User: Here are a poxvirus Bcl-2 homolog and a 64-residue minibinder designed against it.

Target: MDTKLFRETKDVLLSYIKYKHCSLIDCNKVTELNISNNLLNDQIINKINECKYSKNIYNSIIEIINNFSEWNVCIIILHITDILSLYYLHTKNNINDLITLISAALMEKNYNWMINNNGWDGFINFLK

Starting binder: VTKEEAKKFFRILYKALQYFIPGDSKEFDRYVDSVFDDLDDDNVEEALSDLVKAFDDLIDEYDQ

A model of the two together, with the target as the first chain:
């Protein structure tokens, strides 16, 4: 099995956090991750809002992975990663552990879909 | 994090490992079972962090 997509996912999530919070561009792909409001249906918006107020981040990640698929799970994971990064900056927890956990969970659910749909480049094209 | 939530993440990490490292991942499976046998609500977050680091190390070792 090729671990390239897993490593790219970690890089994308970490770079996205840096871009959104620190205006740092570690990966050119991160500037193309523009999720327009028309891609945020009611189910997605409701899940993001639930996670925003959740006391249990681990349960939120599990629910996302179980209840969403295809590109929608990537949309929600990016939004939740942004929210969760602020949460972990206020705790002793290592953000890299969180990124690894989220990335592994996304791969377990979505690896075959993403490989067959051009990975993160396919997601960027979908967002256009 | 509860013990039940951590169990779900252990299984997610285990399935992801089988995806990326072909062949036998039984060493990681035994590690997960060992951690689970000693788990209580007081040490769950530390155990999960240790497991995540072990997973990351195995992936990095395999890629070399």
């Amino acid at each position: 099995m090729d671990t390239k997509l897993f490593r790219e996912t970690k890089d994308v999530l970490l770079s996205y956090i840096k871009y959104k919070h620190c205006s740092l561009i570690d990966c050119n792909k991160v500037t193309e991750l523009n999720i327009s409001n028309n891609l945020l249906n009611d189910q997605i918006i409701n899940k993001i809002n639930e996670c925003k107020y959740s006391k249990n981040i681990y349960n939120s990640i599990i629910e996302i992975i179980n209840n969403f698929s295809e590109w929608n799970v990537c949309i929600i994971i990016l939004h939740i990663t942004d929210i969760l990064s602020l949460y972990y900056l206020h705790t002793k927890n290592n953000i890299n552990d969180l990124i690894t956990l989220i990335s592994a969970a996304l791969m377990e659910k979505n690896y075959n879909w993403m490989i067959n749909n051009n990975g993160w480049d396919g997601f960027i094209n979908f967002l256009k | 994090v509860t013990k039940e939530e951590a169990k779900k993440f252990f299984r997610i990490l285990y399935k992801a490992l089988q995806y990326f490292i072909p062949g036998d991942s039984k060493e990681f499976d035994r590690y997960v079972d060992s951690v689970f046998d000693d788990l209580d609500d007081d040490n769950v977050e530390e155990a999960l962090s240790d497991l995540v680091k072990a997973f990351d190390d195995l992936i990095d070792e395999y890629d070399q």

Where do they meet?

Model: The binder's first and third helices lie on a mostly helical target surface. It includes the target's nonpolar F6, Y58, I62, L101, A104 and M107, along with the charged R7, K10, D97 and E108. Every structure and binding effect here is a computed estimate, not a measurement. Each round compares replacements in the binder with the parent sequence, the best design up to that point.

User: Is predicted binding preserved, improved or reduced following F20→L with E45→F?

Model: Greatly improved. At the end of the first helix, leucine keeps phenylalanine's contacts with the target's F6, M107 and Y111 but leaves T3. In the third helix, F45 rests against the target's Y58, which glutamate only grazes. The binder's Y19 also gains the target's N112. A better fit at 20 or more nonpolar contact at 45 could be responsible. Both replacements enter the parent sequence.

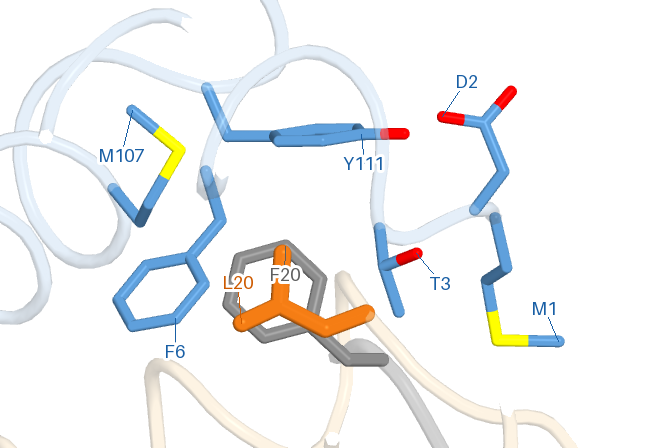
F20→L near the target's F6, M107 and Y111, with the old side chain gray, the new one orange and target residues blue. Here and below, any dashes link polar atoms that lie close in one sampled model; only those that persist from model to model count as bonds in the text.

User: State whether Y19→I is predicted to be favourable or unfavourable for binding.

Model: Favourable, and it is kept. Isoleucine holds on to the target's E108 and Y111 while giving up tyrosine's contact with N112. A compact nonpolar side chain may fit this first-helix position better, though the contacts alone don't explain the gain.

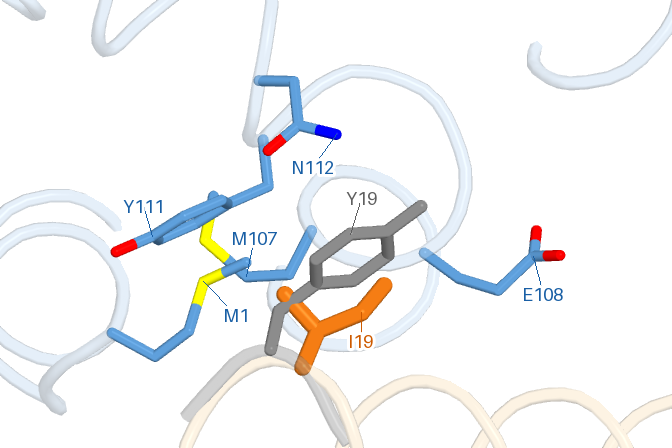
Y19→I beside the target's E108, Y111 and N112.

User: How does V1→M look for predicted binding?

Model: Poor; binding deteriorates, so valine stays. Either residue at the binder's N-terminus lies against the target's Y58, but with methionine the binder's E5 loses that ring. The longer, more flexible chain may disturb its neighbour.

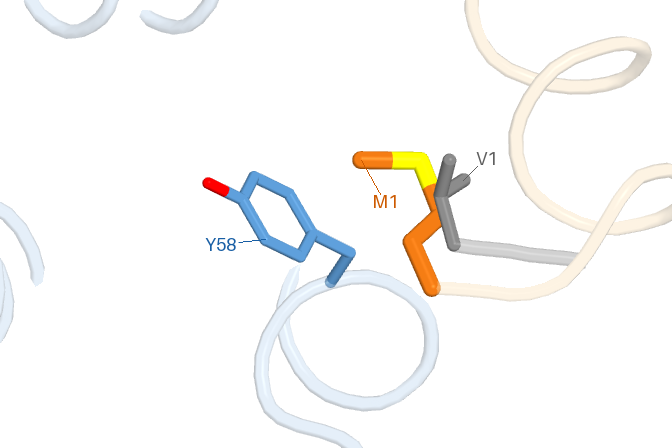
V1→M beside the target's Y58.

User: True or false: relative to the parent sequence, P22→N with I59→L is predicted to favour binding.

Model: False; it is strongly disfavoured, and the model cannot place the binder reliably. In the parent sequence, the loop residue P22 brushes the target's M1, and third-helix I59 sits against the target's T3 and F6. Losing proline may loosen the loop, or leucine's different branching may fit badly. The pair is dropped.

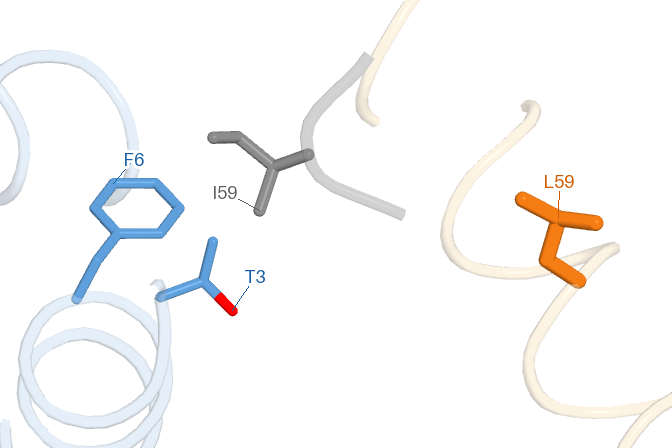
I59→L overlaid on the parent sequence's pose, near the target's T3 and F6.

User: Does L20→I strengthen predicted binding?

Model: No, binding gets weaker. Leucine here reaches the target's T3, F6, M107 and Y111. Isoleucine misses Y111, although the binder's A16 picks up the target's E108. The two side chains are the same size, so shape probably matters, with branching near the backbone suiting this patch less well. Leucine stays.

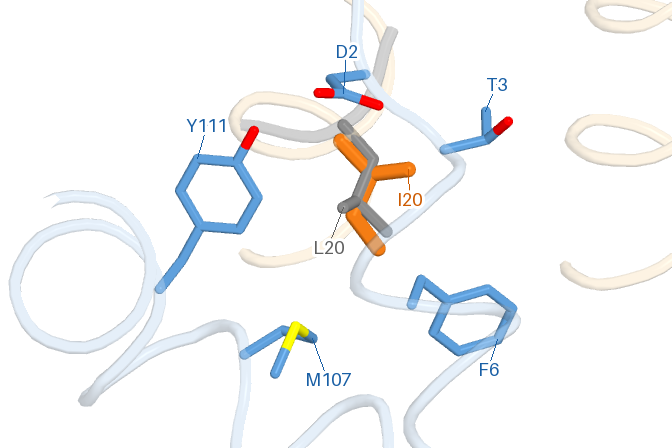
L20→I among the target's T3, F6, M107 and Y111.

User: After D56→W, is binding expected to be preserved, improved or reduced?

Model: Sharply reduced, with no dependable pose. The third-helix aspartate forms a salt bridge with the target's K10 and a hydrogen bond to T100. Tryptophan has no carboxylate for these partners and adds considerable bulk, which likely explains the loss. Aspartate remains.

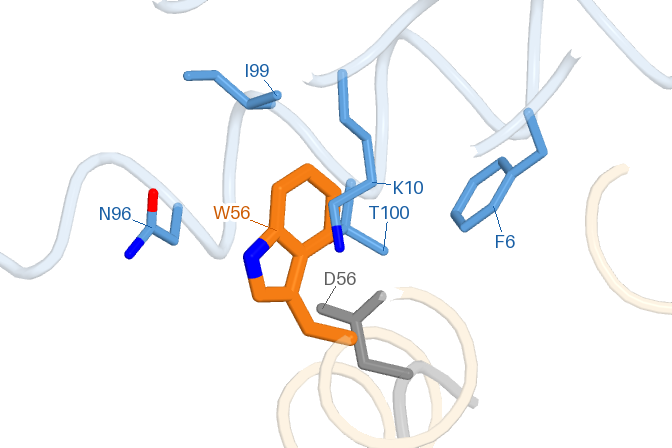
D56→W overlaid on the parent sequence's pose, near the target's K10 and T100.

User: Are F9→R and L48→V together favourable or unfavourable in the prediction?

Model: Very unfavourable; the binder's placement becomes uncertain. First-helix F9 nestles among the target's Y58, I61, I62 and L101, and third-helix L48 shares Y58 and L101. Arginine would put a charge in this nonpolar cluster, and valine would shorten the reach into it. Either could do the damage, and neither is kept.

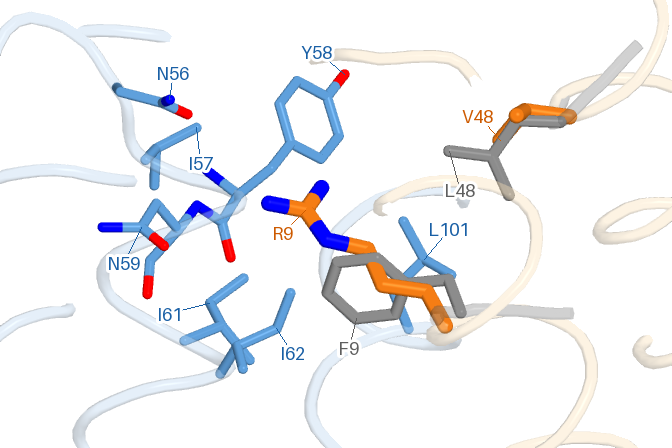
F9→R and L48→V overlaid on the parent sequence's pose, around the target's Y58, I61, I62 and L101.

User: How do E5→H and I12→H look in the model?

Model: Very poor; predicted binding falls steeply and no trustworthy pose emerges. In the first helix, E5 hydrogen-bonds to the target's N56 and touches Y58 and N59, while I12 lies on the target's A105 and E108. Rigid, polar rings might spoil either the hydrogen bond or the packing. The parent sequence stands.

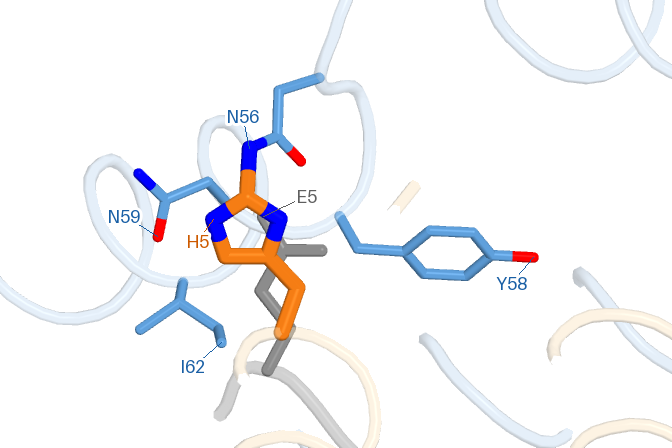
E5→H near the target's N56, Y58 and N59.

User: True or false: the model expects V1→Y with F9→V to favour binding.

Model: False; it heavily disfavours binding and leaves the pose unresolved. Tyrosine adds bulk where V1 meets the target's Y58. Valine at 9 is nonpolar but probably too short to span the target's Y58, I61, I62 and L101 as phenylalanine does. Their shares of the loss are unknown, and both are discarded.

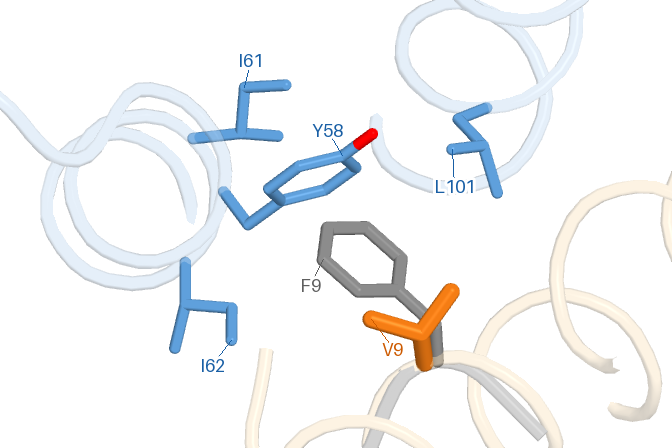
F9→V overlaid on the parent sequence's pose, facing the target's Y58, I61, I62 and L101.

User: Do K15→R and D29→K strengthen computed binding?

Model: Yes, and both are carried forward. First-helix K15 merely rests against the target's E108, whereas arginine also forms a salt bridge through its broad guanidinium group. Position 29, in the second helix, has no lasting target contact with either residue. The bridge is the likelier cause, but an indirect effect of K29 remains possible.

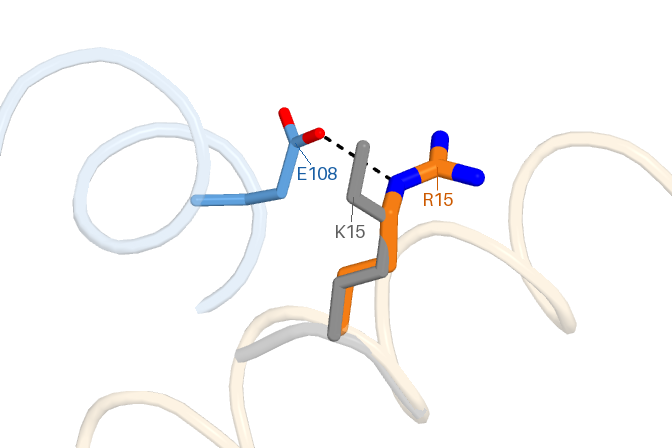
K15→R beside the target's E108.

User: Does I21→A leave predicted binding preserved, improved or reduced?

Model: Reduced. This loop isoleucine lightly touches the target's M1 and T3, and alanine keeps neither contact. Farther away, the binder's E5 loses the target's I62. The larger side chain may help seat the binder despite touching so little, and it is retained.

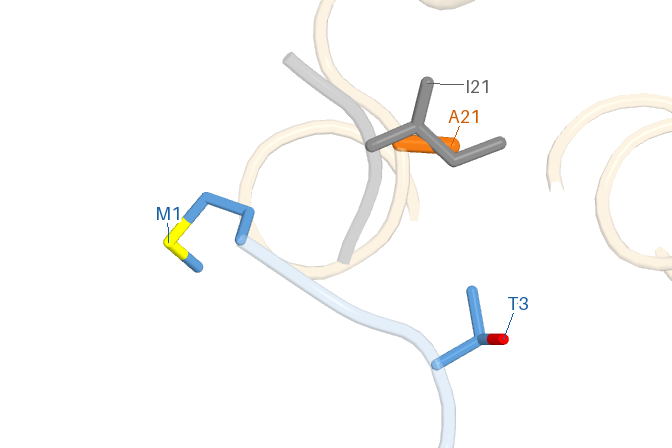
I21→A near the target's M1 and T3.

User: State whether A16→H with L20→W looks favourable or unfavourable for modelled binding.

Model: Strongly unfavourable, without a credible pose. The binder's small A16 faces the target's equally small A104, while L20 fits against the target's F6, M107 and Y111. Both replacements enlarge the first helix's contact face, so crowding at one or both is plausible. Neither is adopted.

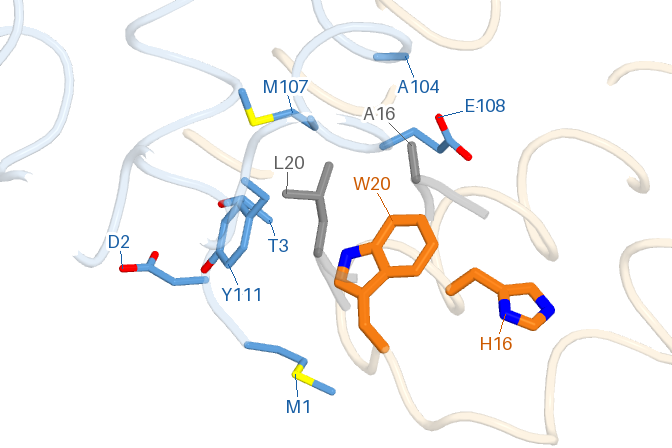
A16→H and L20→W overlaid on the parent sequence's pose, near the target's A104, M107 and Y111.

User: What is the predicted outlook for V1→M with F9→H?

Model: Poor; binding declines, and the pair is set aside. Methionine only skims the target's N56 and Y58. Histidine keeps the target's Y58, I62 and L101 but misses I61. The binder's E5 and K8 also lose the target's I62, and E5 loses Y58. New contacts from the binder's I12, L20 and F45, to the target's I62, T3 and Y58 respectively, apparently don't compensate.

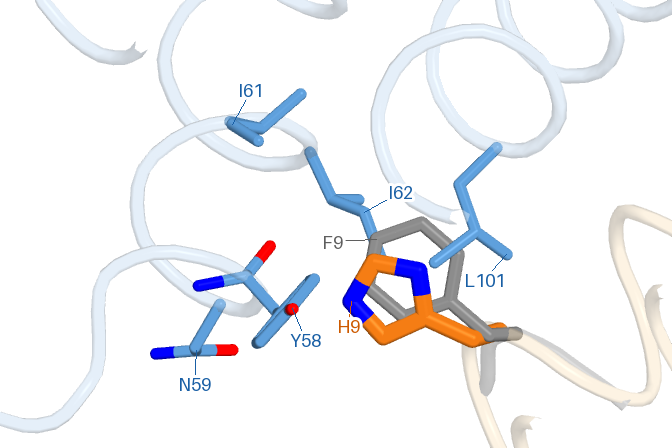
F9→H among the target's Y58, I61, I62 and L101.

User: True or false: V1→M with V52→I would favour binding in the prediction.

Model: False; it would disfavour binding. Methionine still meets the target's Y58, and third-helix I52 touches the target's D97, T100 and L101 just as valine does. However, the binder's E5 loses its hydrogen bond to the target's N56 and its contact with I62, and the binder's L48 leaves Y58. Since V1→M alone is unfavourable in an earlier round, I52 need not be at fault. Both valines stay.

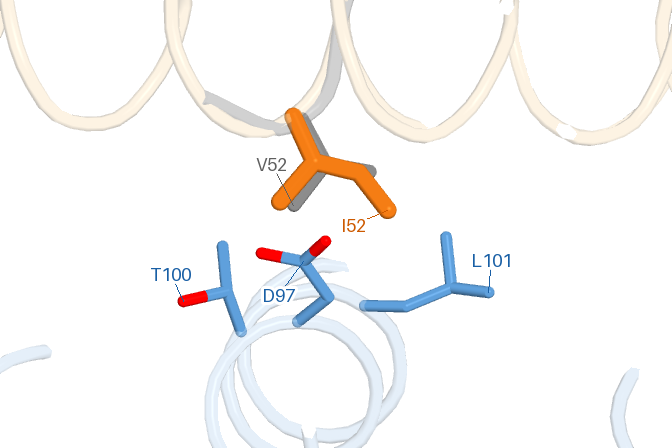
V52→I against the target's D97, T100 and L101.

User: Does F9→H by itself strengthen predicted binding?

Model: No, binding gets much weaker, and the model settles on no reliable pose. A smaller, more polar ring seems a poor substitute among the target's Y58, I61, I62 and L101. The contacts don't explain why the loss is milder alongside V1→M, so its size is uncertain. Phenylalanine stays.

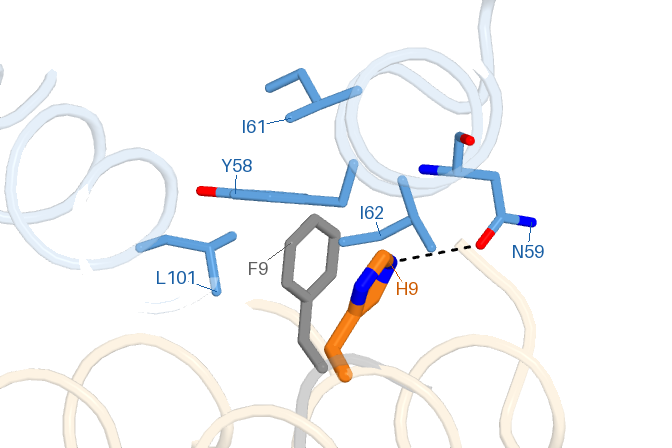
F9→H near the target's Y58, I61, I62 and L101.

User: Is predicted binding preserved, improved or reduced following E4→K with D56→E?

Model: Preserved. Neither residue at first-helix position 4 holds a target contact. E56 keeps aspartate's salt bridge to the target's K10 and hydrogen bond to T100, suggesting that the carboxylate matters more than chain length. It also comes near the target's like-charged D97, and the binder's I12 loses the target's E108. With no clear gain, the parent sequence is unchanged.

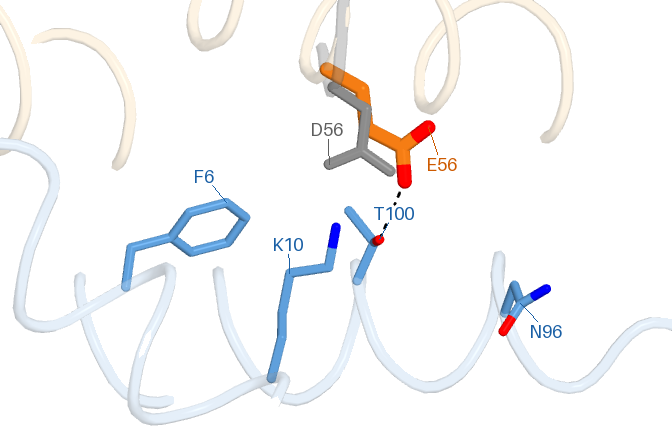
D56→E beside the target's K10 and T100.

User: Which design comes out best overall?

Model: The one carrying K15→R, Y19→I, F20→L, D29→K and E45→F. It has a confidently modelled interface and is predicted to bind far better than the starting binder.

Final binder: VTKEEAKKFFRILYRALQILIPGDSKEFKRYVDSVFDDLDDDNVFEALSDLVKAFDDLIDEYDQ

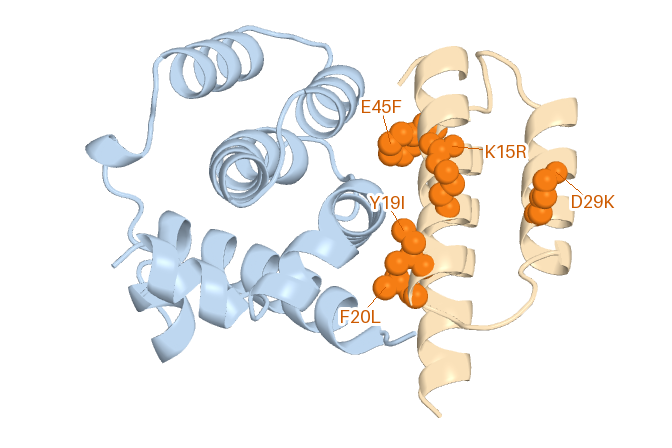
The final complex, with the target pale blue, the binder pale orange and side chains that differ from the start as orange spheres.

User: What does this target want from a binder?

Model: The predictions favour well-fitted nonpolar side chains flanked by complementary charges. The binder's F9 supplies a large hydrophobic ring to the target's Y58, I61, I62 and L101, supported by the binder's L48 and V52. Along the first helix, the preferred design has nonpolar I12, small A16 opposite the target's A104, compact I19 against Y111, and L20 on the target's F6, M107 and Y111. The binder's I59 also covers F6. F45 arrives with the largest gain, but its contact with the target's Y58 is not consistent.

Among polar contacts, the predictions favour a carboxylate at binder position 56 for the target's K10 and T100, and probably arginine at 15 for the target's E108. The binder's E5 hydrogen-bonds to the target's N56, while its K53 and D63 pair with the target's D97 and R7, although these last two pairs go untested.

The single replacements to avoid, by prediction, are methionine at 1, histidine at 9, isoleucine at 20, alanine at 21 and tryptophan at 56. Charged or small residues at 9 and bulky rings at 16 and 20 also look risky, though that evidence comes only from paired replacements.